The target is a DUF6883 domain-containing protein from Methylobacterium.

Target sequence: MTAAHPYPSAFTIPESKIAGYLLNLNSVDGAAKAGLLMRFGFSPDRPLELMDALGRHPSPSSWVAAFETPYGIKHYFEGPLSSPGGRTLRIRSVWQVDGDAKGGTARFVTLRPLPRPAEERR

Starting nanobody, numbered sequentially rather than by an antibody scheme: QVQLQESGGGLVQPGGSLRLSCAASGSISNALALGWYRQAPGKQREPVAISSVDVGTFYAEPVKGRFTISRDNAQNKVYLQMNSLKPEDTAVYYCWLIDDYTYRESWGQGTQVTVSS

Here is the predicted structure of the unmutated complex.
């Protein structure tokens, strides 16, 4: 956890990231992620379930990195994403505070599925 | 706790080119993000070119089309090719990475680039 960048004051998820990307099997960049999320029980017919799960994913305890890029401050979180089927999928979520806004609203950028930690493989 | 050491800075005329190199003491294959920042006298350090495994490569607007970041994972090196250099590019250039496993940042000591006629 670094004090060099403030923790975001709020998190927002553009609706296009759900319907047009993460739950869209026809998305060039998102199709593999959509397939995985649907195997965990998410559905484009119920987009609010994914929005709610993603909105709960970032927290101060799961905040693993933050750094400045030319477009703003990237914030990285790692942890479980709860799914409708009760299973969890470990992900890294990436969020951005645009420009030079200090401690502003972070918008969802992307996620990456992660391997389970060795201590959770029982 | 990867150690970083830059080289390739120097004095160059406007319109000239330089290639900066950054040697890492360990593997860069697992970097979450890596790249180059710069700091001009009296200014804050600013990102120049940042490459990230999750979100791609970003260039500051003043350097787009002139600077190119690249890497050699086998030799654990990061490069910055700087073309069409301008006096405004004068700064200390720092190599930077953040580890994908430990999330620790590493900074080089910096290399001076001076663009002057």
């Amino acid at each position: 956890m670094t004090a060099a960048h403030p923790y975001p004051s709020a998190f927002t998820i553009p609706e296009s990231k759900i319907a047009g990307y993460l739950l869209n099997l026809n998305s060039v960049d998102g199709a593999a992620k959509a397939g995985l999320l649907m195997r965990f029980g998410f559905s484009p017919d119920r987009p609010l379930e994914l929005m709610d799960a993603l909105g709960r994913h970032p927290s101060p305890s799961s905040w693993v990195a933050a750094f400045e890029t030319p477009y703003g401050i990237k914030h990285y979180f790692e942890g479980p994403l709860s799914s409708p089927g009760g299973r969890t999928l470990r992900i890294r979520s990436v969020w951005q505070v645009d420009g030079d806004a200090k401690g502003g609203t972070a918008r969802f950028v992307t996620l990456r599925p992660l391997p389970r930690p060795a201590e959770e493989r029982r | 706790q990867v150690q970083l050491q830059e080289s390739g800075g120097g004095l160059v005329q406007p319109g000239g080119s330089l290639r900066l190199s950054c040697a890492a003491s360990g593997s860069i294959s697992n970097a979450l993000a890596l790249g180059w920042y710069r700091q001009a006298p009296g200014k804050q350090r600013e990102p120049v070119a940042i490459s990230s495994v999750d979100v791609g490569t970003f260039y500051a607007e003043p350097v787009k089309g002139r600077f190119t970041i690249s890497r050699d994972n086998a030799q654990n090196k990061v490069y910055l090719q700087m073309n069409s250099l301008k006096p405004e590019d004068t700064a200390v250039y720092y190599c930077w990475l953040i580890d994908d496993y430990t999330y620790r940042e590493s900074w080089g000591q910096g290399t001076q680039v001076t663009v002057s006629s």

Every structure here is a prediction, as is every verdict on whether a substitution strengthens, weakens or maintains binding; nothing was measured.

The first candidate carries Y59M in CDR2 and scores level with the starting design, which remains the reference. Tyrosine and methionine both only graze the target's Pro70 and Tyr71, so this side chain probably contributes little.

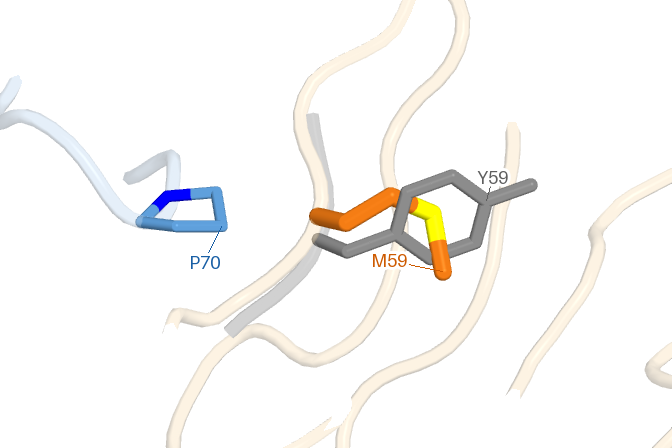
Y59M beside target Pro70, with the old side chain gray, the new one orange and target residues blue. These views use one predicted model apiece and draw its polar contacts as dashes; the text goes by what most predictions agree on, which may be fewer bonds.

With V55Y/Y103E, predicted binding is far weaker, and the model finds no reliable placement for the nanobody. In the reference, CDR2's Val55 rests on target Lys74 and Val94, while CDR3's Tyr103 lies against target Val64 and Glu78 and hydrogen-bonds to Glu78 and Arg92. Tyrosine may be too large at 55, or the new glutamate may repel Glu78.

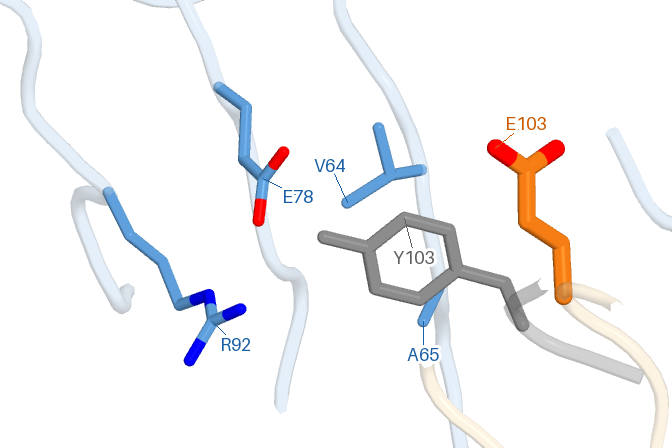
Y103E laid onto the reference pose, near target Val64, Glu78 and Arg92.

I50H/F58W scores far below the reference, leaving the binding mode uncertain. These CDR2 positions face one stretch of the target: Ile50 touches Thr69, and Phe58 covers Pro70, Tyr71 and Lys74. Two larger rings could crowd it, though their effects cannot be separated.

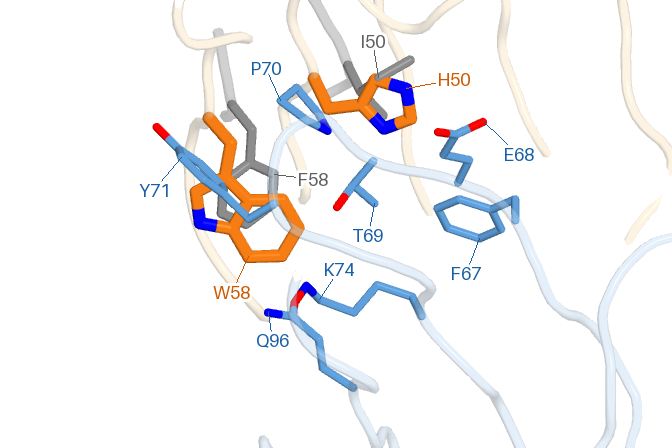
I50H/F58W with target Thr69, Pro70, Tyr71 and Lys74.

Under L32M/I98T the modelled interface deteriorates sharply, and no dependable complex emerges. Leu32 in CDR1 had leaned on target Tyr76 and Arg92, and Ile98 in CDR3 on target Phe67. A more flexible chain at one site and a smaller, polar one at the other may loosen that packing.

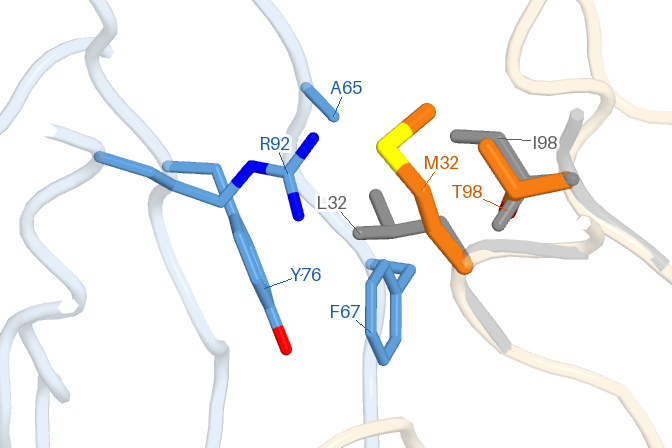
L32M/I98T laid onto the reference pose, with target Phe67, Tyr76 and Arg92.

A33Q, in CDR1, makes predicted binding much weaker on its own, with no trustworthy pose. The alanine's methyl group sits against target Phe67, which suggests a tight, nonpolar spot that cannot take a long polar side chain.

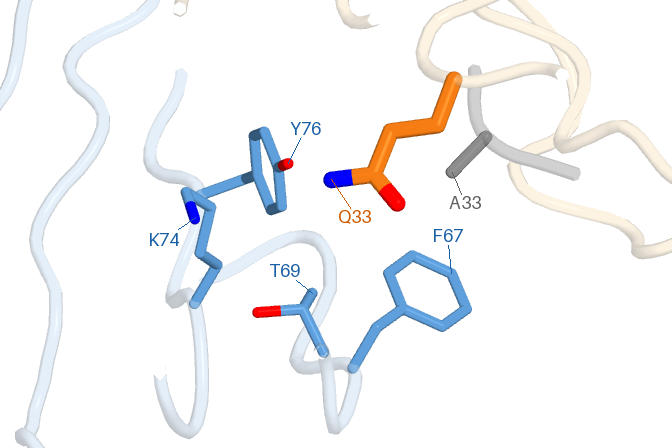
A33Q near target Phe67, Thr69 and Tyr76.

I98L leaves the score essentially unchanged and is not kept. Leucine meets target Phe67 as isoleucine does, so either branching pattern appears to serve.

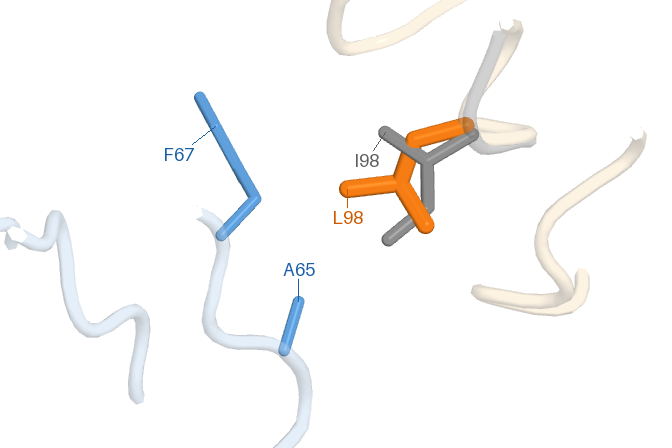
I98L beside target Ala65 and Phe67.

The candidate A33F/W96R scores well below the reference. Phe33 reaches target Phe67 and Thr69, while CDR3's Arg96 trades tryptophan's packing on Phe67 for a hydrogen bond to the target's Glu68 backbone. The nanobody shifts, and its framework residues Tyr37 and Pro47 lose their contacts with Glu68. Added bulk at 33, the missing ring at 96, or both could be responsible.

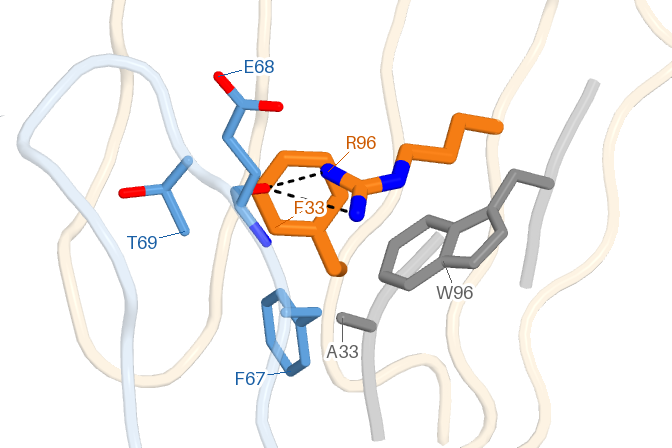
A33F/W96R with target Phe67, Glu68 and Thr69.

Predicted binding is weaker with E105W in CDR3. The glutamate only skims target Ala66 and Phe67, whereas the tryptophan, along with the nanobody's Tyr103, settles against target Met1. These added contacts do not explain the decline.

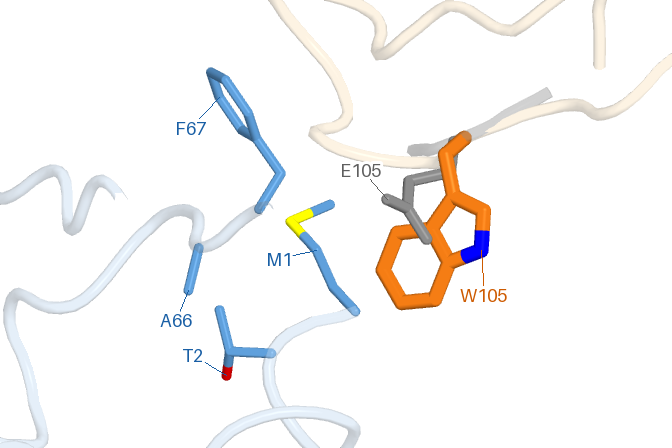
E105W near target Met1, Ala66 and Phe67.

F58Y/Y103K improves the modelled interface and becomes the reference. Tyr58 keeps phenylalanine's contacts, adds target Thr69 and hydrogen-bonds to target Lys74. Lys103 still touches target Val64 and replaces tyrosine's hydrogen bonds with a salt bridge to Glu78, despite lying near the target's positive Arg92. The nanobody's Leu32 and Ile50 also gain contact with Phe67. Each new side chain complements a charged target residue, so either could account for the gain.

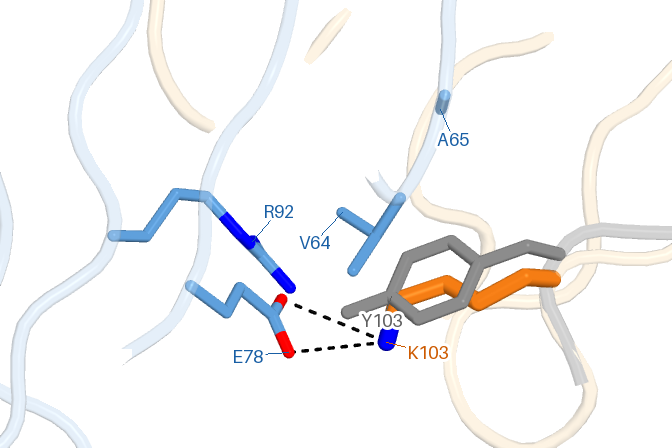
Y103K among target Val64, Glu78 and Arg92.

L32F/I50L scores below this new reference. Phe32 adds target Ala65 and Arg92 to leucine's contacts with Phe67 and Tyr76, and Leu50 meets Phe67 and Thr69 just as isoleucine does. Nothing obvious is lost, so the cause is unclear; touching more of the target does not guarantee a better fit.

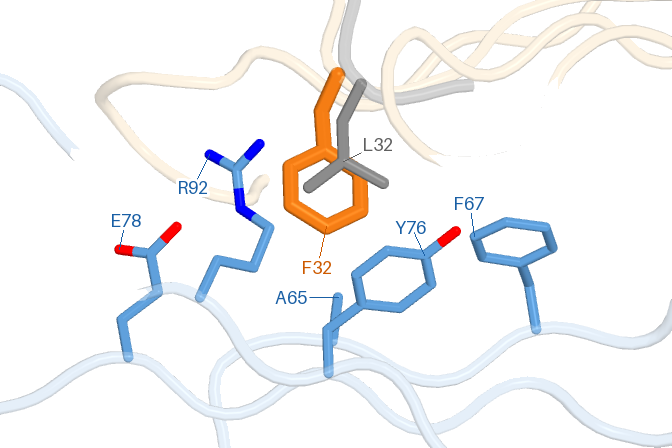
L32F with target Ala65, Phe67, Tyr76 and Arg92.

For I50Y/K103W, predicted binding is far weaker and the docking unreliable. Large aromatics replace both Ile50, which sits on target Phe67 and Thr69, and Lys103, which pairs with target Glu78. Crowding at either site is plausible.

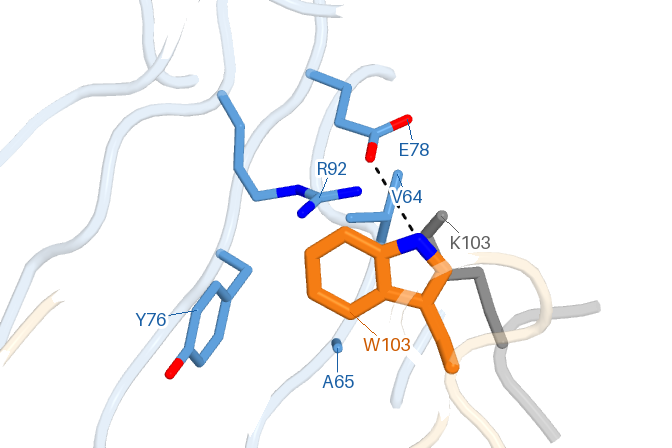
K103W near target Val64, Glu78 and Arg92.

The modelled interface deteriorates with Y59M/K103Y. Met59 retains a hydrogen bond to target Tyr71 through its own backbone. Tyr103 exchanges the salt bridge for hydrogen bonds to target Glu78 and Arg92, and the nanobody's Leu32 and Ile50 come away from Phe67. Since Y59M was neutral in the starting design, the return to tyrosine is the likelier cause.

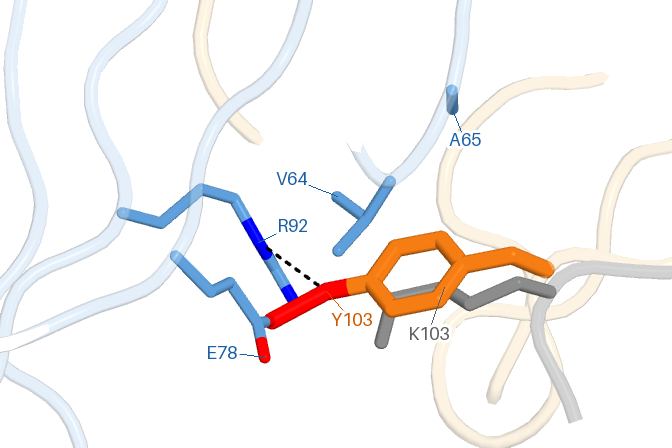
K103Y with target Val64, Ala65, Glu78 and Arg92.

L32Q/I98L scores far below the reference, and the model cannot settle on a complex. I98L was tolerated earlier, so suspicion falls on Gln32, which puts a polar amide where leucine lay against the rings of target Phe67 and Tyr76.

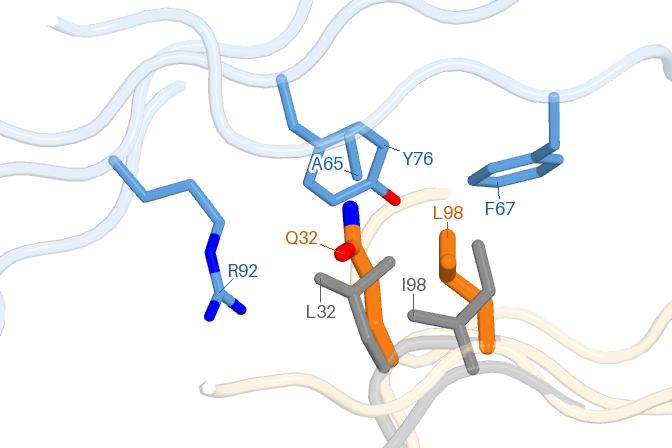
L32Q/I98L laid onto the reference pose, with target Phe67, Tyr76 and Arg92.

With Y58E, predicted binding is stronger, and this candidate takes over as the reference. Glutamate keeps contact with target Pro70 and Tyr71, hydrogen-bonds to Thr69 and turns tyrosine's hydrogen bond with Lys74 into a salt bridge. Nearby contacts rearrange: the nanobody's Val53 backbone bonds to target Arg112, while its Ser52 loses a hydrogen bond to Tyr76. The charge pairing probably drives the gain, and a ring is evidently dispensable here.

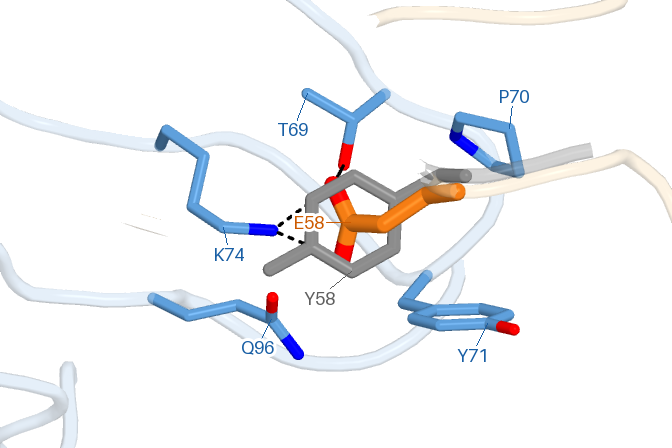
Y58E among target Thr69, Pro70, Tyr71 and Lys74.

K103F scores on a par with the reference, so lysine stays. Phenylalanine lies against target Val64 and Glu78, giving up the salt bridge but also removing a positive charge next to Arg92. Meanwhile the nanobody's Asp100 gains a salt bridge to target Arg112, and Val53 loses its bond there. These changes may cancel out; the lysine's charge appears not to be essential.

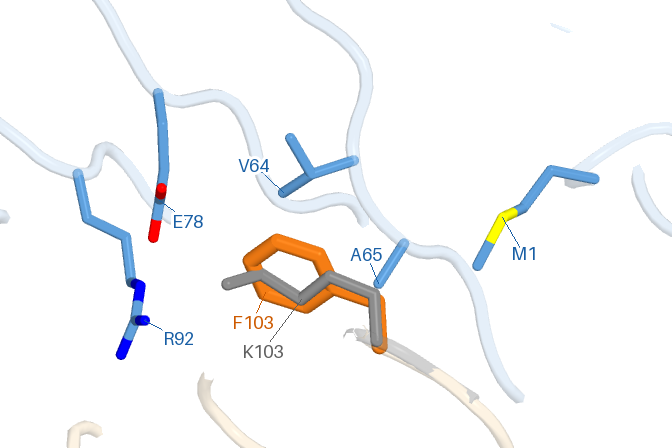
K103F near target Val64, Glu78 and Arg92.

I50V leaves predicted binding about the same and is not carried forward. Valine touches target Thr69 and Pro70 as isoleucine does, suggesting that the extra carbon adds little.

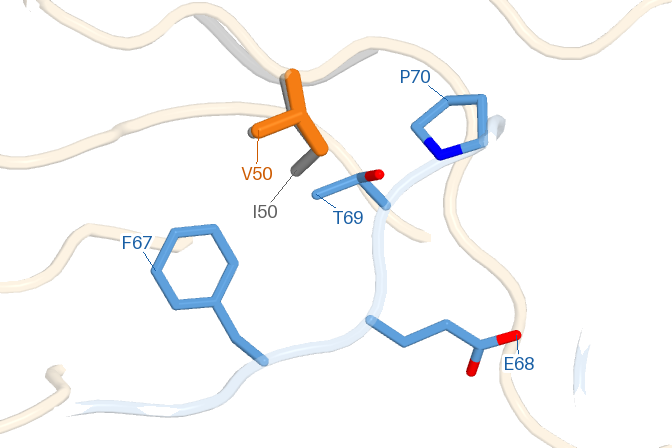
I50V beside target Thr69 and Pro70.

The modelled interface holds steady with S52L in CDR2, and the reference stands. Serine only brushes target Tyr76, while leucine reaches Phe67, Thr69 and Lys74. That packing may be offset by losses, including the nanobody's Ile50 contact with Thr69 and its Val53 bond to Arg112.

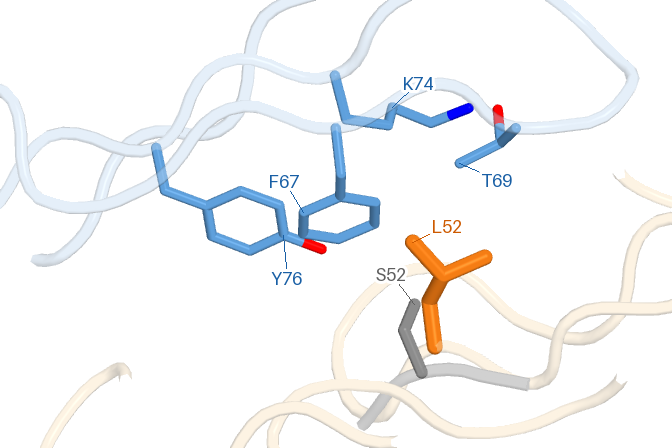
S52L with target Phe67, Thr69, Lys74 and Tyr76.

The best design is the Y58E candidate, which differs from the start by F58E/Y103K. It scores far above the starting nanobody, and its interface is predicted with confidence.

Final sequence: QVQLQESGGGLVQPGGSLRLSCAASGSISNALALGWYRQAPGKQREPVAISSVDVGTEYAEPVKGRFTISRDNAQNKVYLQMNSLKPEDTAVYYCWLIDDYTKRESWGQGTQVTVSS

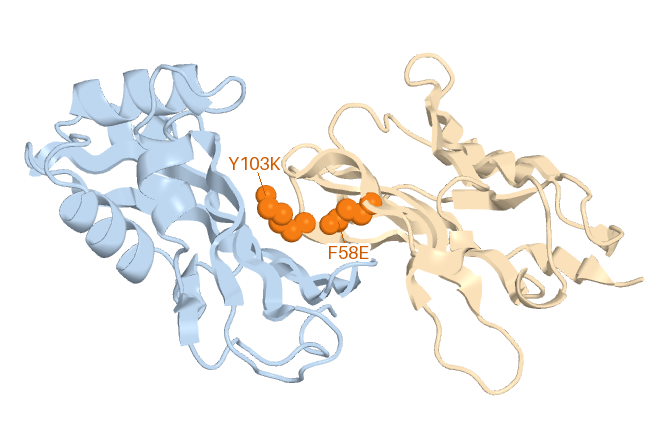
The final complex, with the target pale blue, the nanobody pale orange and the F58E/Y103K side chains as orange spheres.

Against this target, the predictions favor a close-fitting nonpolar center with complementary charges around it. The nanobody's Ala33, Trp96 and Ile98 cover target Phe67, and its Leu32 rests on Tyr76 and Arg92. Position 33 seems to need a small side chain, 98 accepts isoleucine or leucine, and no candidate replacing Leu32 or Trp96 holds its score, although each carried a second substitution. Along the target's Glu68 to Tyr71, framework residues Tyr37, Pro47 and Lys64 supply hydrogen bonds and packing, and position 50 suits isoleucine or valine.

The clearest single gain is glutamate at nanobody position 58, opposite target Lys74. The nanobody's Asp54 pairs with target Arg92 and Arg112, and its Asp100 with Arg92; neither was varied. At 103, facing target Val64 and Glu78, lysine and phenylalanine do about equally well.

The predictions disfavor glutamine at 32 or 33 and tryptophan at 105. With less certainty, because these were tried only in pairs, they also argue against rings at 32, 33, 50 or 55, tryptophan at 58 or 103, and an acid facing target Glu78. Extra contacts alone are a poor reason to keep a substitution.